# Mutations in a minibinder against esterase YqiA

The target was esterase YqiA from Shewanellaceae.

Target sequence: MLLYIHGFNSSPQSDKARVTAEYLRTHYPQLAFFQPQLPSSPIAAIALLEEICVEAIAEGESLAFIGSSLGGYYSSYLAERFGGLAVLVNPAIKPFELFEQFVGPQYNPYTDEHYHLSINDKADIAKYDTKVINHPERFLVLLQTGDEVLDYRQALHKYHHCALYCQPGGDHSFVGYQQHLTKICQFLKLD

Starting binder sequence: RDKGKILSVRYFNGGTDAVIDFENLFIIVLKIPEGYTVLDFEYDDPKPEPVNVKTVEEVIKIVQ

Co-folded model of the target and the binder:
């Protein structure tokens, strides 16, 4: 089973999520592929992702992950806890430090949801920080140095023992993401 | 500052980029259009100031 995990205030309807789904439908039509819409609450989001992983393991399925931004932060936690291979795309490293800027009213443009991000949500998400990568062989980390939201140096610092692809320039959306889907699927051993 | 001995060199991006582990820190070398970016990481400093150089010889001087 392959799980696509979207970022903050995002959706399975995002460009990266849609091109991933189209590529997998074309090249891996029998692959069990899920891209859930995450609840806006971080504790509810991780609880949903944990339930999906537990159920897949109980059915004897192997796990694989693609995580973008905040979804990359979640993917590291899940892959370390439940096993499986993960590809991280411009992953968040310490999103709880960034959440201080976002406390208060929030809007998800994909779901049209208005919600409130509280200081408790910061504390809740910090509980899932994978401070030490115990299984670096599980991860491929894709970075662009032009990321205007996240500092790529933090990801290099955390994941320096993992497989890396670090492209000069680009942005937080990962310009040209679709061009890497063949290599992503090869790393995840989907063939 | 004493980096210690080189413990390992690992290449990525098809061999143009490297992670160099030392006893006391690690250094990442990124290939860029104008040459190289060198990032000197202490394990507790996640945001080292980049050093941009034009040549492999300049990279080697920083690493040694």
């Amino acid at each position: 089973m392959l799980l696509y995990i979207h970022g903050f205030n995002s959706s399975p309807q995002s460009d990266k999520a849609r091109v991933t789904a189209e590529y997998l439908r074309t090249h891996y039509p029998q692959l069990a592929f899920f891209q859930p819409q995450l609840p806006s609450s971080p504790i509810a989001a991780i609880a949903l992702l944990e339930e999906i992983c537990v159920e897949a393991i109980a059915e004897g399925e192997s796990l694989a992950f693609i995580g973008s931004s905040l979804g990359g932060y979640y993917s590291s936690y899940l892959a370390e806890r439940f096993g499986g291979l993960a590809v991280l795309v411009n992953p968040a490293i310490k999103p709880f430090e960034l959440f201080e800027q976002f406390v208060g009213p929030q809007y998800n443009p994909y779901t049209d949801e208005h919600y409130h991000l509280s200081i408790n949500d910061k504390a809740d998400i910090a509980k899932y920080d994978t401070k030490v990568i115990n299984h670096p062989e599980r991860f491929l980390v894709l970075l662009q140095t032009g990321d205007e939201v996240l500092d790529y140096r933090q990801a290099l610092h955390k994941y320096h023992h993992c497989a890396l692809y670090c492209q000069p320039g680009g942005d937080h959306s990962f310009v040209g993401y679709q061009q890497h889907l063949t290599k992503i699927c090869q790393f995840l051993k989907l063939d | 500052r004493d980096k210690g001995k080189i413990l390992s060199v690992r290449y990525f991006n098809g061999g143009t980029d490297a992670v160099i582990d030392f006893e006391n820190l690690f250094i990442i070398v990124l290939k860029i259009p104008e040459g190289y970016t060198v990032l000197d990481f202490e394990y507790d400093d996640p945001k080292p100031e980049p050093v941009n150089v034009k040549t492999v010889e300049e990279v080697i001087k920083i690493v040694q």

All structures and binding effects described here were computed, not measured.

## Y43L

Our model estimated that Y43L greatly diminished binding. In a binder loop, Tyr43 had hydrogen-bonded through its backbone to target His157. Leucine made no steady contact, and nearby Pro46 and Lys47 lost some packing, suggesting that the tyrosine helped position the loop.

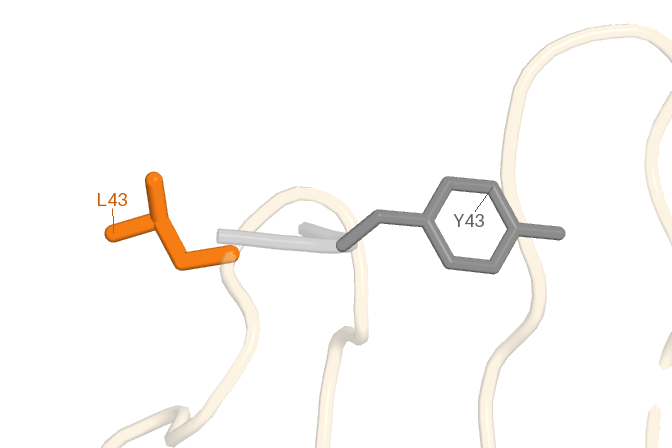
Y43L, with the parent overlaid, the old side chain gray and the new orange; no target residue (blue elsewhere) is close enough to appear. These views use one predicted model apiece and draw its polar contacts as dashes; the text goes by what most predictions agree on, which may be fewer bonds.

## P46S+K47L+P48E

The binder bearing P46S+K47L+P48E was predicted to stick far worse than the parent. These loop positions had rested against target Asp151, Arg153, Gln154 and His157, and none of the replacements kept a steady contact. Removing the prolines may have loosened the loop.

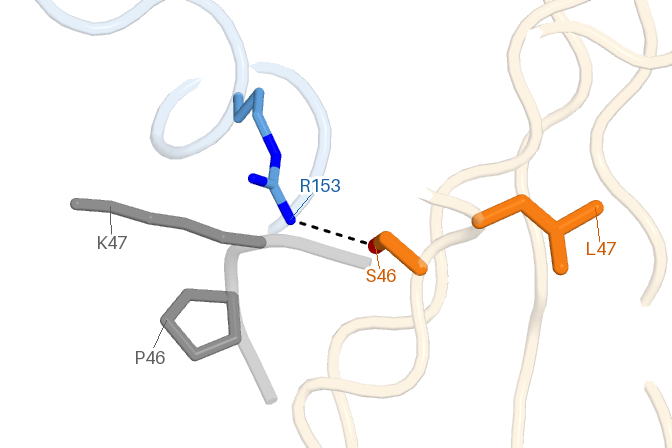
K47L and P46S near target Arg153, with the parent overlaid.

## F41Y

Set against the parent, F41Y showed superior predicted binding. Phe41, in the binder's fourth strand, had packed against Arg153 and His157 on a target helix. Tyrosine kept this packing, reached target Leu156 and hydrogen-bonded to the Arg153 backbone. Its hydroxyl probably added a polar anchor without sacrificing the ring. This mutant became the parent.

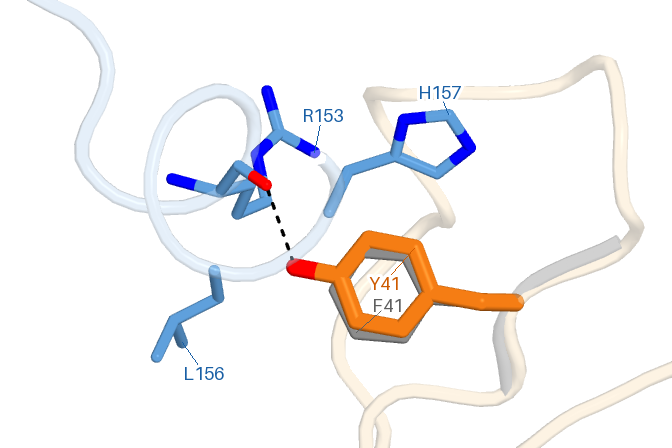
F41Y with target Arg153, Leu156 and His157.

## F12L+I28H+Y41F

Our model estimated that F12L+I28H+Y41F sharply weakened binding. On the binder's strands, Leu12 still touched target Leu164 and His28 still touched target Leu156, but smaller or more polar side chains may have suited these leucines less well. Phe41 lost both the hydrogen bond and the packing with target Arg153.

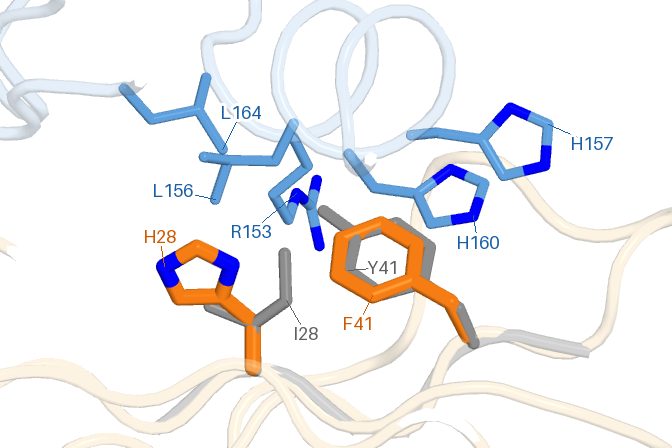
Y41F and I28H with target Arg153, Leu156, His157, His160 and Leu164.

## K47Y

The K47Y mutant was expected to stick about as well as the parent, which was retained. Tyrosine preserved the loop lysine's contacts with target Asp151, Arg153 and Gln154, adding packing on Arg153 and a hydrogen bond to Gln154. Binder Tyr41 meanwhile left target Leu156. The additions brought no evident advantage.

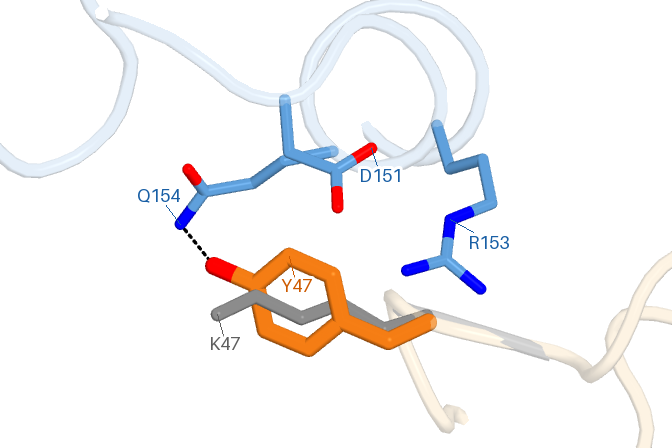
K47Y with target Asp151, Arg153 and Gln154.

## R10K+L39Y+Y41F

Compared with the parent, R10K+L39Y+Y41F had far inferior computed binding. In the binder's first strand, Lys10 kept the arginine's hydrogen bond to the target His160 backbone and exchanged one to His161 for one to the Cys162 backbone. In the fourth strand, Tyr39 gained a hydrogen bond to target Tyr152, while Phe41 lost its bond to Arg153. That loss plausibly contributed, although it was not isolated here.

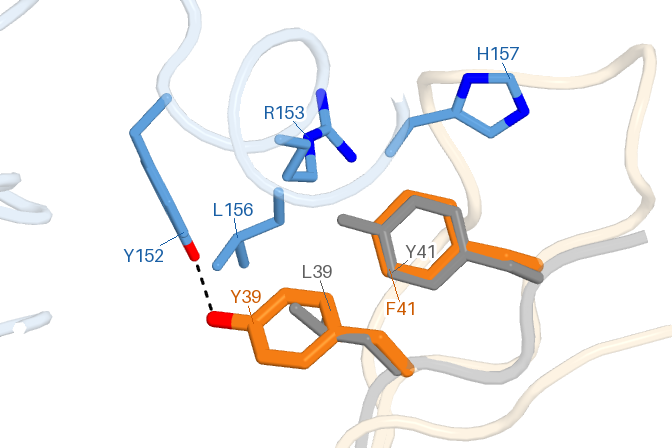
Y41F and L39Y with target Tyr152, Arg153, Leu156 and His157.

## N13Y+V19N+L30Y

Our model estimated that N13Y+V19N+L30Y severely reduced binding. Binder loop residue Asn13 had contacted target Tyr165 and Cys166, while strand residues Val19 and Leu30 had packed on target His160 and Cys166, respectively. The mutant could not be placed reliably, so crowding by the tyrosines remained conjecture.

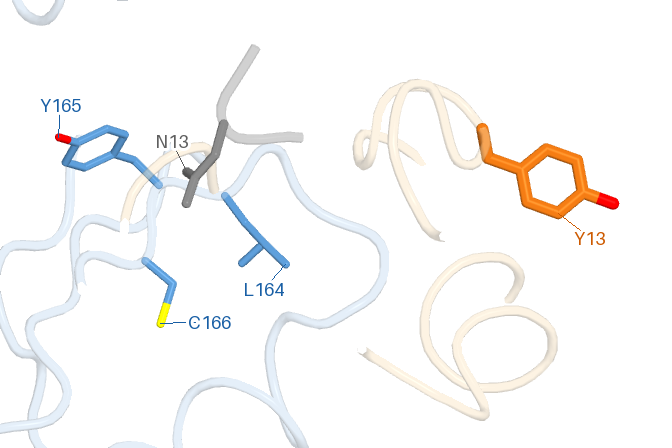
N13Y, laid onto the parent's pose, with target Leu164, Tyr165 and Cys166.

## N13V

The binder bearing N13V was predicted to hold about as well as the parent and was not adopted. Valine gave up the asparagine's contacts with target Tyr165 and Cys166, but packed on Leu164 and formed a backbone-to-backbone hydrogen bond with it. This alternative grip on the target strand may have compensated.

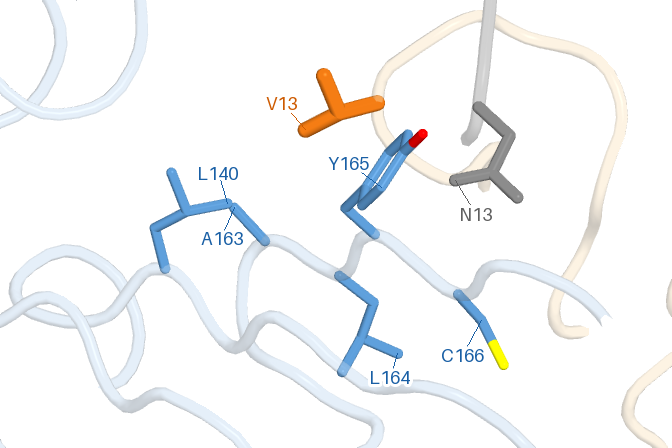
N13V with target Leu140, Ala163, Leu164, Tyr165 and Cys166.

## R10K+F22Y+P46D

Against the parent, R10K+F22Y+P46D showed superior modelled binding. Binder Pro46 had only packed on target His157. Aspartate retained this, formed a salt bridge with target Lys94, and packed against and hydrogen-bonded to Gln154. Binder Lys10 bonded to the target's His160 and Cys162 backbones, while strand position 22 remained without steady contact. Charge pairing offered a plausible explanation, though no mutation was tested alone. All three were carried forward.

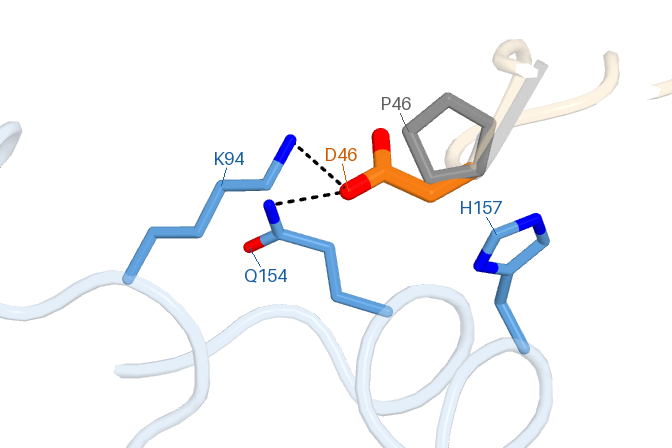
P46D with target Lys94, Gln154 and His157.

## K5R+T16S+N24L

Our model estimated that K5R+T16S+N24L greatly lowered binding. None of these binder positions had steadily touched the target. Ser16, in the second strand, now met target Tyr165, but binder Asn13 lost Tyr165 and Cys166, and Lys10 lost its bond to target Cys162. The damage therefore seemed indirect.

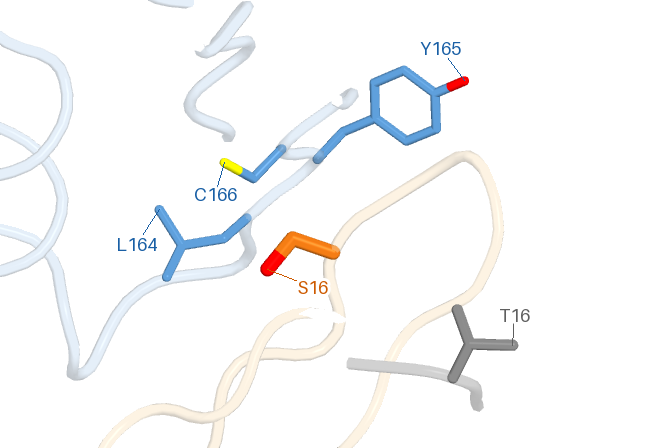
T16S with target Leu164, Tyr165 and Cys166, with the parent overlaid.

## V9I

The V9I mutant was expected to bind about as well as the parent, which stayed in place. Neither residue at this first-strand position made steady target contact, consistent with an extra methylene group mattering little.

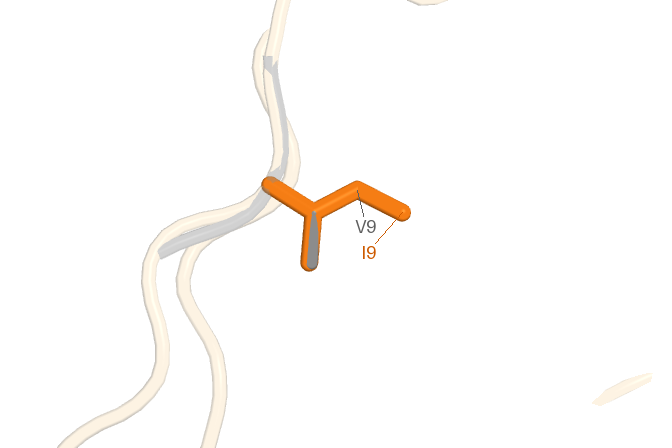
V9I, with no target residue close enough to be drawn.

## F12E+E42K+D46E

Relative to the parent, F12E+E42K+D46E had far inferior predicted binding. It put a charge where binder Phe12 had packed on target Leu164, reversed a loop charge that had grazed target His157, and lengthened the acid paired with target Lys94. No dependable pose emerged to distinguish these possible causes.

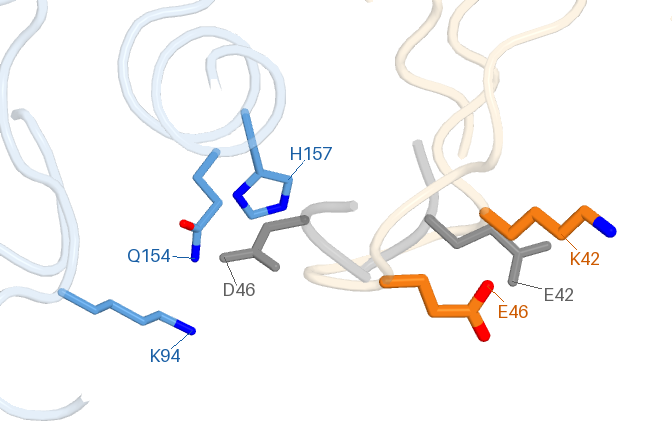
D46E and E42K, laid onto the parent's pose, with target Lys94, Gln154 and His157.

## V9I+D17S+P50E

Our model estimated that V9I+D17S+P50E boosted binding. Pro50, in the binder's fifth strand, had only brushed target Arg153, whereas glutamate formed a salt bridge with it. Binder positions 9 and 17 made no steady contact before or after. Since V9I alone had appeared neutral, the salt bridge was the likeliest contributor, though D17S could not be excluded. This mutant became the parent.

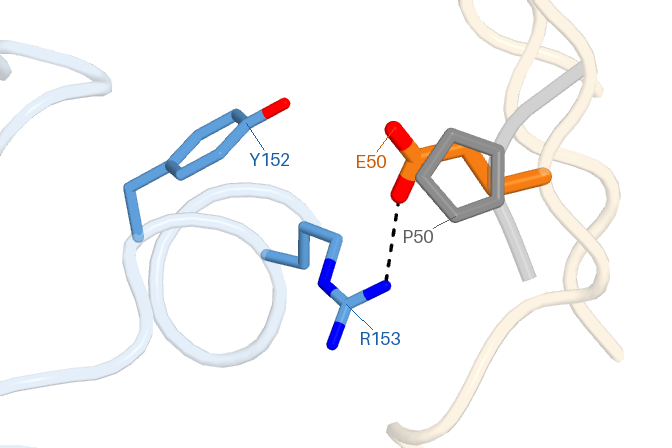
P50E with target Tyr152 and Arg153.

## N13P+I28V+D46P

The binder bearing N13P+I28V+D46P was predicted to stick much more weakly than the parent. Pro13 lost the hydrogen bond to target Cys166, the shorter Val28 scarcely reached target Leu156, and Pro46 kept His157 but lost Lys94 and Gln154. Binder Lys10 also released the target's His160–Cys162 loop, suggesting a widespread loosening.

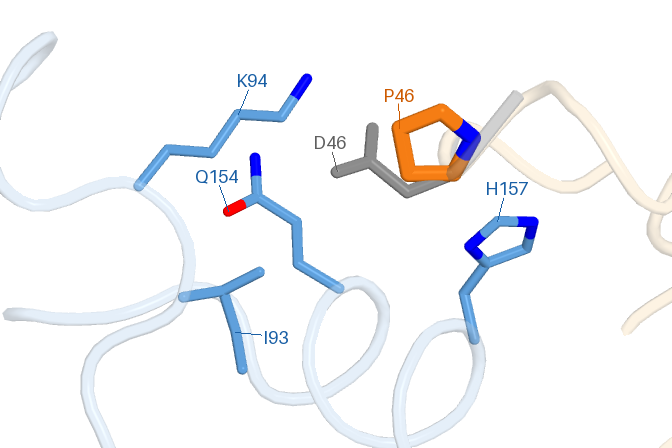
D46P with target Ile93, Lys94, Gln154 and His157.

## Y41Q+Y43I+D46T

Set beside the parent, Y41Q+Y43I+D46T showed far inferior computed binding. Binder Gln41 still packed on target His157 but lost Arg153, and Ile43 kept the backbone hydrogen bond to His157. Uncharged Thr46 made no steady contact. Losing both the ring at 41 and the acid at 46 probably weakened the hold on the target helix.

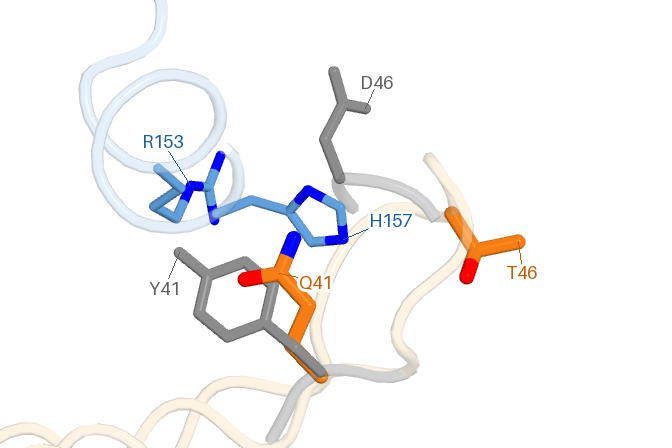
D46T and Y41Q with target Arg153 and His157, with the parent overlaid.

## F26K+L30M+D46E

Our model estimated that F26K+L30M+D46E strongly diminished binding. In the binder's third strand, Lys26 replaced aromatic packing on target His157 with a hydrogen bond, while Met30 kept target Cys166 and reached Tyr152. Glu46 retained the salt bridge to target Lys94 but lost the Gln154 hydrogen bond and approached target Glu97, where like charges may have repelled. Binder Glu42 and Tyr43 also lost their backbone bonds to His157.

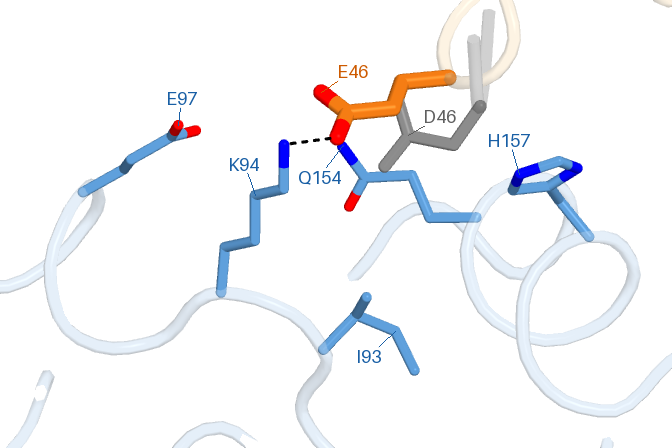
D46E with target Ile93, Lys94, Glu97, Gln154 and His157.

## The resulting design and the target's preferences

The best design carried V9I+R10K+D17S+F22Y+F41Y+P46D+P50E. Its predicted binding was far better than that of the starting binder, and its interface was modelled with confidence.

Final binder sequence: RDKGKILSIKYFNGGTSAVIDYENLFIIVLKIPEGYTVLDYEYDDDKPEEVNVKTVEEVIKIVQ

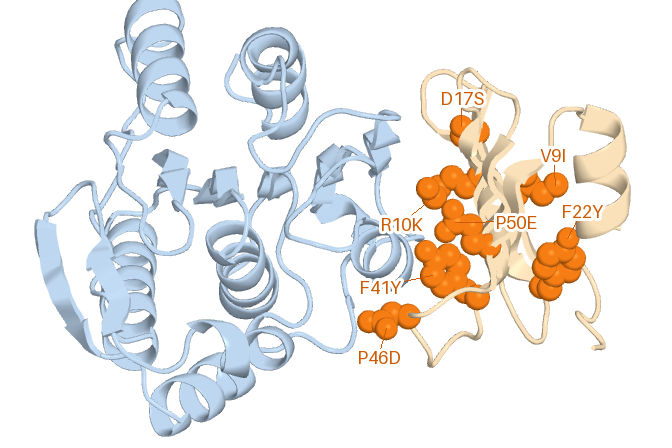
The final complex, with the target pale blue, the binder pale orange and side chains that differ from the start as orange spheres.

Along the target's Arg153–His157 helix, the predictions favored tyrosine at binder position 41, combining ring packing with a hydrogen bond, and tyrosine over leucine at 43. They also favored designs with acids facing the target's basic residues: Asp46 at Lys94 and Glu50 at Arg153, although neither was tested alone.

Elsewhere, the favored design placed hydrophobic side chains against the target: Phe12 on Leu164, Val19 and Phe26 on His160, Ile28 on Leu156, Leu30 on Cys166, and Ile32 and Pro33 on Pro168. Binder Lys10 and Asn13 donated or accepted hydrogen bonds at the target backbone. Valine at 13, tyrosine at 47 and isoleucine at 9 appeared to be neutral alternatives.

The predictions argued against removing the Tyr41 hydroxyl. With less certainty, because the mutations came in groups, they also disfavored shrinking or polarizing the hydrophobic contacts, replacing loop residues 46–48 wholesale, and neutralizing Asp46 or lengthening it toward target Glu97.